User: A helical glutamate sits amid the site this nanobody is designed to cover on Psb28, a photosystem II protein from Synechococcus sp. How do the two meet?

Target: MASIEFSPGIQEVPTQVRVLKSKTGNRGSAIFRFEDLKSDTQNILGMRMIDEEGELTTRNIRAKFLNGEFKALEVTYDMETEAEWDRFLRFMERFSAANQMGMA

Starting nanobody: EVQLLESGGGEVQPGGSLRLSCAASGSTDGTLSMSWYRQAPGKQREWVSTIGRGGSTYYAESVKGRFTISRDNAKNTLYLQMSSLRAEDTAVYYCARLDLDEDRGPLLELYWGQGTLVTVKP

Predicted structure:
Amino acid sequence: MASIEFSPGIQEVPTQVRVLKSKTGNRGSAIFRFEDLKSDTQNILGMRMIDEEGELTTRNIRAKFLNGEFKALEVTYDMETEAEWDRFLRFMERFSAANQMGMA
Amino acid sequence: EVQLLESGGGEVQPGGSLRLSCAASGSTDGTLSMSWYRQAPGKQREWVSTIGRGGSTYYAESVKGRFTISRDNAKNTLYLQMSSLRAEDTAVYYCARLDLDEDRGPLLELYWGQGTLVTVKP
């Protein structure tokens, strides 16, 4: 049900997801790291997070290289409100259930 | 390690009410959200309701107006008040908890309870 896609129809699973949230407000970010992409990196314009409630999107995507070799795609999803956080967390819960994500 | 234990299921007449409880044990640091899911025989597990970290509540359309999610943080317990129950609400109900360990990021852990059976009979 819940999925992440860079290219339509190609499902991706991140190797890491970090979540940083302000203690005194609702600002924060999720930072996804993808080390084993199925999608063609040359055509990536954004990331879609898709579940039963619709899509969340971000275009904050950075390629990471080590010694000139591609190592990972890092994707940042920024949030500023409680509603954005609650929606994102419902997506992450559903995604984790579908993909059995857990402690590294 | 987190353990979740549901209780409060049973048999009820159509139109009746039940309150489900989900007690958590172990560490609760880093809890991001708590939710109820249900699974009827032969069906996929479906989302029912979520209560977010700040206390906002969210419901599947099929249960809006009939079910109320709440929590007691001092007791580390999640509740689902079910009213106006219908035959289609018959299912095993599971609580779930999504945790994040920021020290280890990106450690999203989804914990499930054992489930409690709710049967709505004529």

Expert: Every structure and binding outcome here is computed, not measured. Numbering runs sequentially along each chain, without an antibody scheme.

That glutamate, target E93, hydrogen-bonds to binder S35 and Y37. Along the same helix, binder Y58 bonds to D86, L32 rests on L89, and W47 lies against R90 and R94. The binder's CDR3 loop reaches a target strand at V17 and V19.

User: What does L110Q do in CDR3?

Expert: It ranks worse than the starting design, which remains the parent. The leucine lies against target E93 and S96. A polar amide may suit that spot less well, but the mutant has no reliable placement to confirm this.

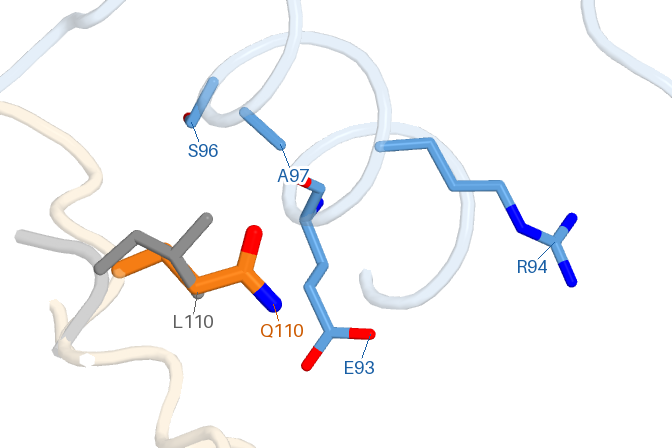
L110Q overlaid on the parent's pose near target E93 and S96, with the old side chain gray, the new orange and target residues blue. These views use one predicted model apiece and draw its polar contacts as dashes; the text follows the consensus of the predictions, so the two can differ.

User: And P106M/L108V, in the same loop?

Expert: This pair underperforms in silico. In the parent, P106 grazes target V17 and R18, while L108 nestles against V17 and M92. Valine may be too short to do likewise, though the pose is uncertain and neither mutation is isolated.

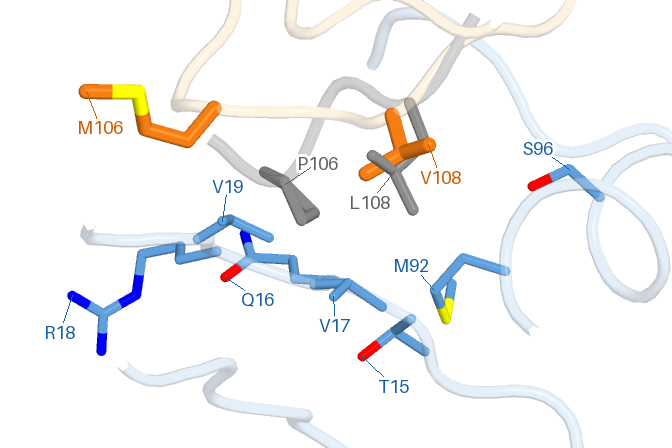
P106M/L108V overlaid on the parent's pose beside target V17, R18 and M92.

User: What about S56T/G105N/L108F?

Expert: Predicted affinity falls. The parent's S56, in CDR2, hydrogen-bonds to target E82, and its G105 has no lasting contact. Phenylalanine might crowd the space L108 fills, but without a dependable model the cause stays open.

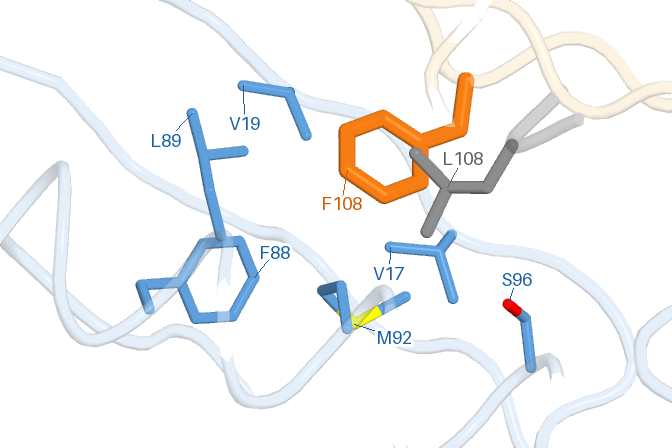
L108F among target V17, V19, F88 and M92.

User: How does G52S/P106G fare?

Expert: It ranks better and becomes the parent. Binder residue 52, in CDR2, only brushes target D86 either way. G106 forms a backbone hydrogen bond with target V19, plausibly because glycine offers flexibility and the amide hydrogen proline lacks, though the mutations are not separated. Binder Q44 also gains contact with target M1, while L98 leaves E93.

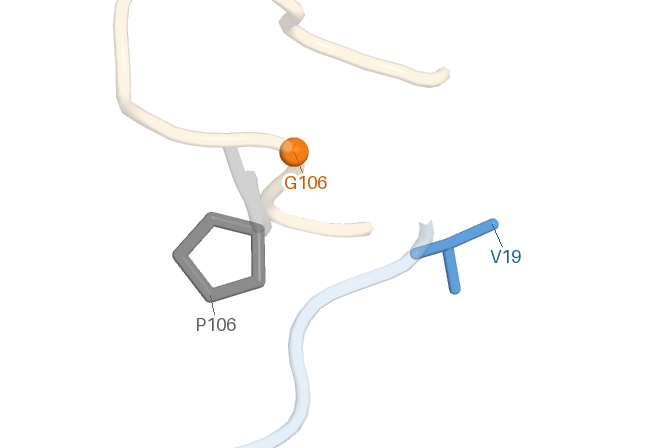
P106G beside target V19, with the old binder overlaid on the new pose.

User: What if E109K reverses a CDR3 charge?

Expert: The mutant is predicted to bind worse. Glutamate has no steady partner on the target, and lysine merely skims target G102, so the contacts do not explain it.

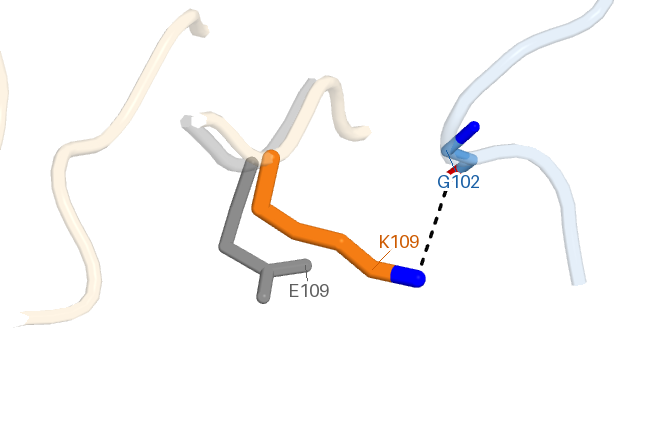
E109K near target G102.

User: What happens with L100I/L107E/L110F?

Expert: Predicted affinity rises, and all three CDR3 mutations carry forward. I100 keeps leucine's contact with target V19. Where L107 only grazed target V17, E107 lies against Q16 and hydrogen-bonds to it. F110 keeps target S96 and trades E93 for M92 and M101, whose sulfur-containing side chains suit aromatic rings. In the framework, Y37 gains packing and a hydrogen bond to the backbone at target R94, and W47 gains contact with R90, while Q44 leaves M1. No single mutation can take the credit.

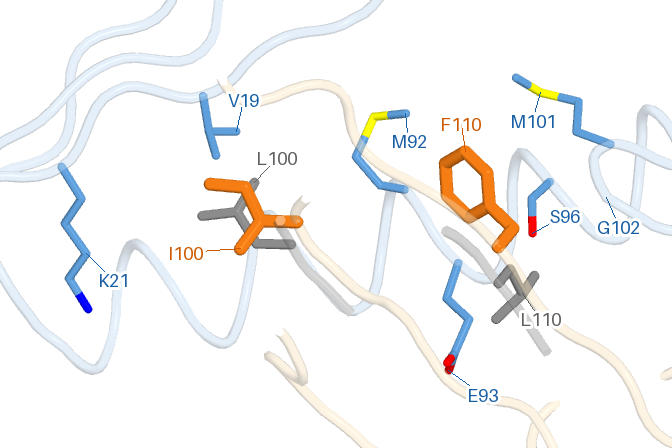
L110F and L100I with target V19, M92, S96 and M101.

User: And L32V/S35I/L108M?

Expert: It ranks far lower, with no trustworthy pose. In CDR1, valine shortens the side chain resting on target L89, and isoleucine removes the hydroxyl that bonds to E93. Methionine replaces a leucine fitted against target V17, V19 and M92. Any of these could contribute.

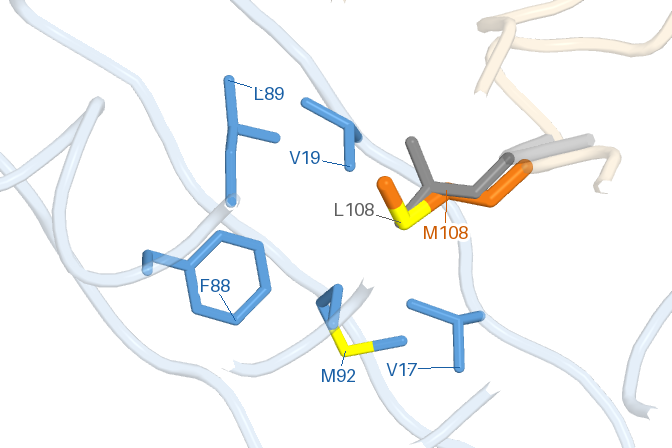
L108M amid target V17, V19, L89 and M92.

User: What comes of R97Y/I100M/G106Y in CDR3?

Expert: Predicted affinity drops sharply, although the contacts hardly show why. Binder residue 97 still skims target E93, and M100 still meets V19. Y106 keeps the backbone bond and adds contact with target L20. Perhaps the loop needs glycine's conformational freedom.

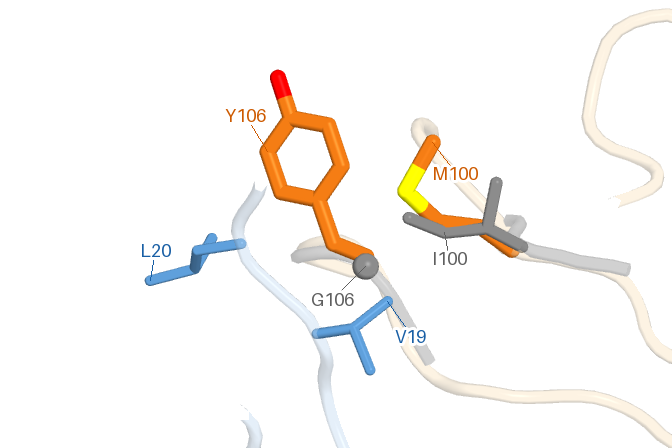
G106Y and I100M beside target V19 and L20.

User: How about S33Q in CDR1?

Expert: It outperforms the parent in silico and replaces it. Serine scarcely reaches target L89 and E93. The longer glutamine lies against L89 and hydrogen-bonds to both its backbone and E93, so reach combined with a polar tip probably explains the gain. Binder Y37 also picks up target A97, and F110 picks up E93, which binder A96 no longer contacts.

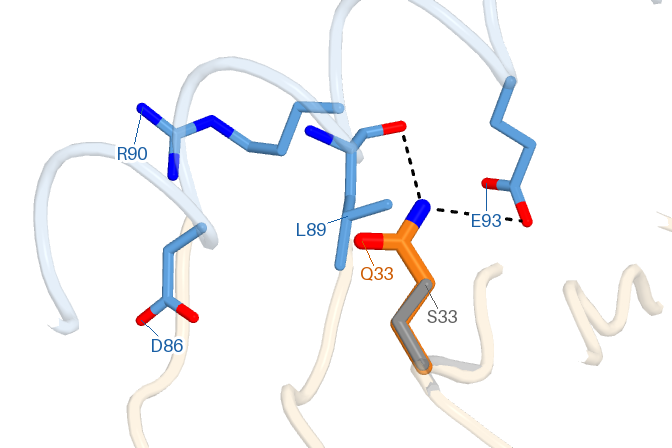
S33Q with target D86, L89, R90 and E93.

User: What does T50W/Y58D/F110S do?

Expert: It is predicted to bind far worse. In CDR2, W50 adds target D86 to threonine's R90 contact, but D58 loses tyrosine's hold on both, and its charge may repel D86. S110 gives up the ring's packing, including that on the target methionines. Binder Y37 and W47 also lose interactions with target R94. The damage may well be shared.

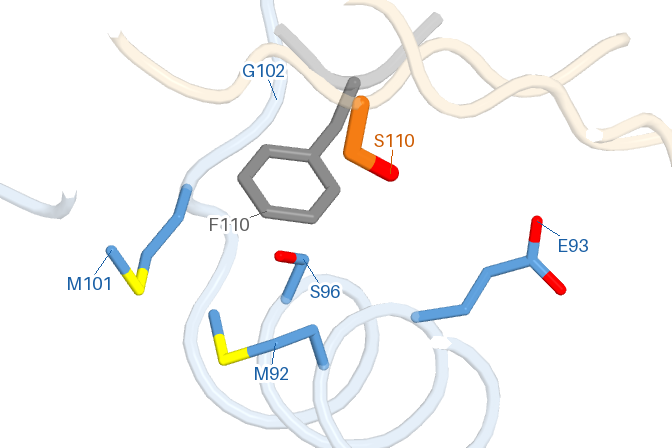
F110S near target M92, E93, S96 and M101.

User: And R97W alone?

Expert: The ranking is essentially unchanged, so the parent stays. Either side chain only brushes target E93, which may explain the tolerance. Binder Q44 regains target M1 without evident benefit.

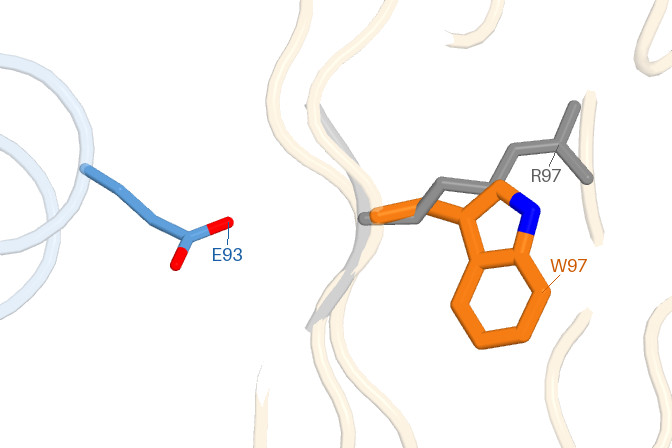
R97W beside target E93.

User: Where does E107L/E109R rank?

Expert: Lower than the parent. L107 still touches target Q16 but loses the hydrogen bond, and R109 just grazes G102. Binder L98 and F110 gain contacts, while Y37 loses target R94 and T50 loses R90. The missing bond may matter, as may a positive charge at 109, echoing E109K.

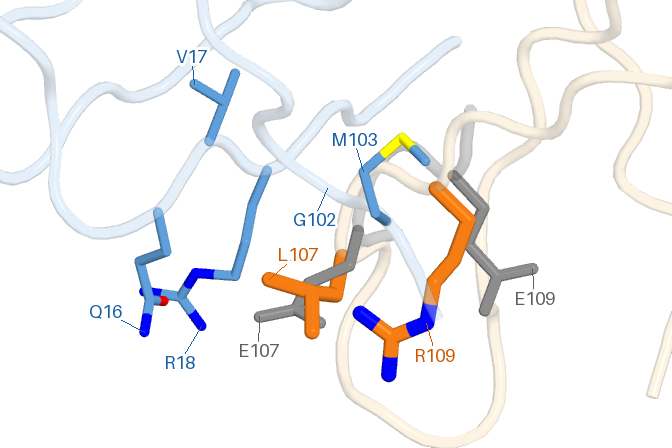
E107L/E109R with target Q16, R18 and G102.

User: What about Q33S/G106L?

Expert: It underperforms badly in silico. Serine surrenders glutamine's bonds to target L89 and E93, and binder F110 slips off E93. L106 keeps the backbone bond to target V19 and reaches L20, as tyrosine did, but may likewise strain the loop.

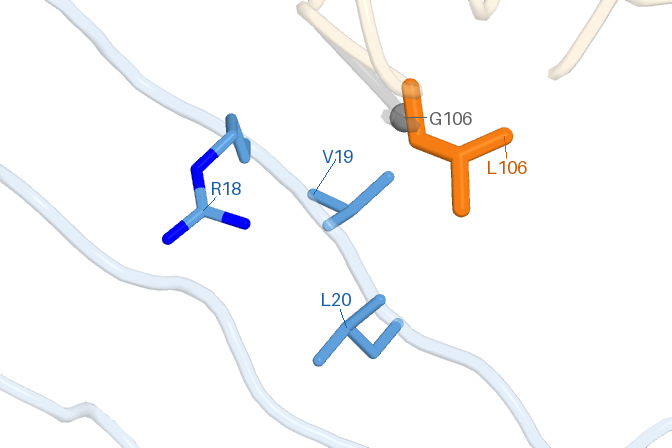
G106L beside target R18, V19 and L20.

User: How does Q33L/S52G/E107L compare?

Expert: It ranks worse. L33 rests on target L89 and R90, and L107 on Q16 and R18, but neither side chain can hydrogen-bond, which likely costs more than the packing returns. Binder residue 52 stays marginal to target D86, while the backbone of G54 gains a bond to target E82.

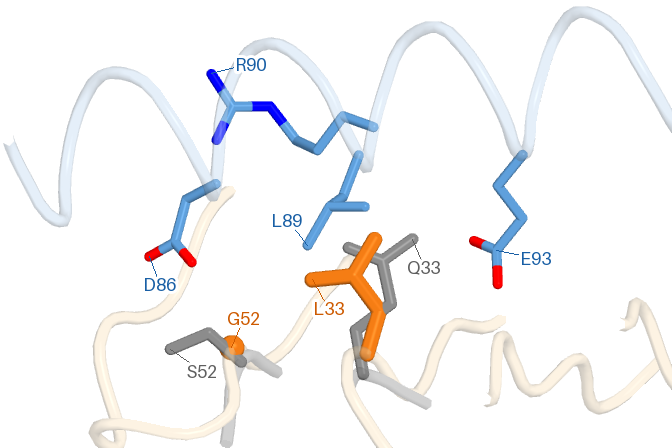
Q33L and S52G with target D86, L89, R90 and E93.

User: And I100V/G106L/L108R?

Expert: Predicted affinity falls steeply, and the mutant cannot be placed reliably. Arginine would bring a charge into the hydrophobic patch of target V17, V19 and M92. That is a plausible cause, but shortening binder I100 and replacing G106 could also hurt.

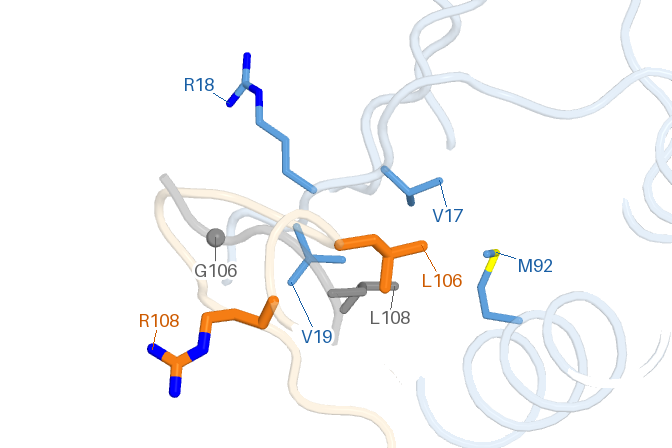
L108R and G106L overlaid on the parent's pose near target V17, V19 and M92.

User: What does Q33S/S52G give?

Expert: A mutant predicted to bind worse. Glutamine's bonds disappear, binder Y37 loses target A97, and F110 loses E93. G52, like serine, hardly meets target D86, and binder G54 again bonds to E82. The result fits the value of Q33 seen on its own.

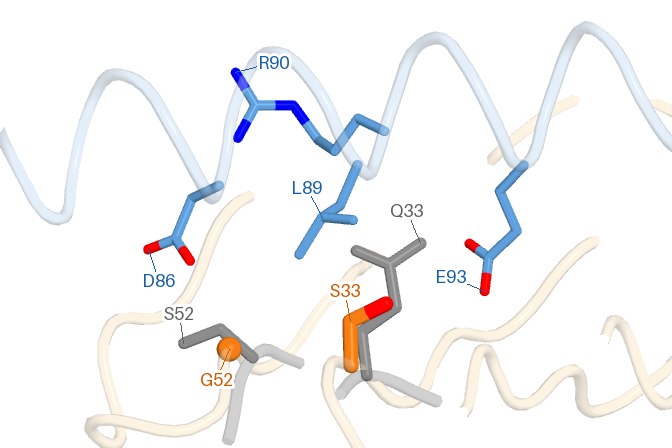
Q33S/S52G near target D86, L89 and E93.

User: Which design ranks highest overall, and what does this target want?

Expert: The best carries S33Q/G52S/L100I/P106G/L107E/L110F and ranks far above the start.

Its sequence: EVQLLESGGGEVQPGGSLRLSCAASGSTDGTLQMSWYRQAPGKQREWVSTISRGGSTYYAESVKGRFTISRDNAKNTLYLQMSSLRAEDTAVYYCARLDIDEDRGGELEFYWGQGTLVTVKP

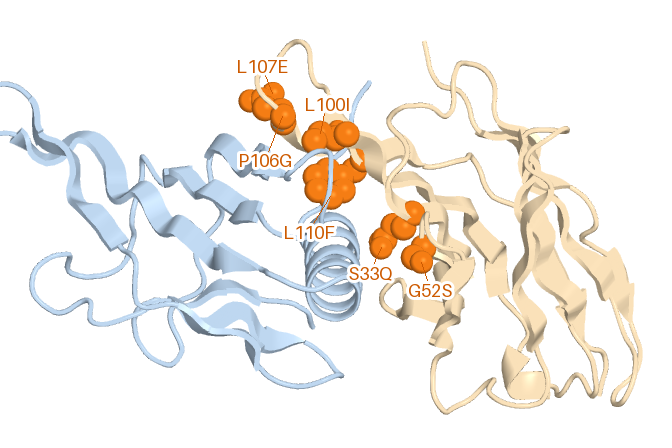
The whole complex, target pale blue and binder pale orange, with side chains changed from the start as orange spheres.

Along the helix, the predictions favor hydrogen-bond donors around target E93: binder S35, Y37 and Q33, the last being the only gain traced to a single mutation. Binder L32, W47, T50, Y58 and W112 cover the surrounding helix, with Y58 bonding to target D86.

Along the strand, they favor backbone pairing of binder G106 and L108 with target V19 and V17, and a polar partner such as E107 for target Q16. Hydrophobic I100 and L108 cover the target valines, and aromatic F110 meets target M92 and M101.

They disfavor glutamine or serine at binder position 110, positive charge at 109, serine or leucine at 33, bulk at 106, and replacing L108, although much of that evidence comes from combined mutations.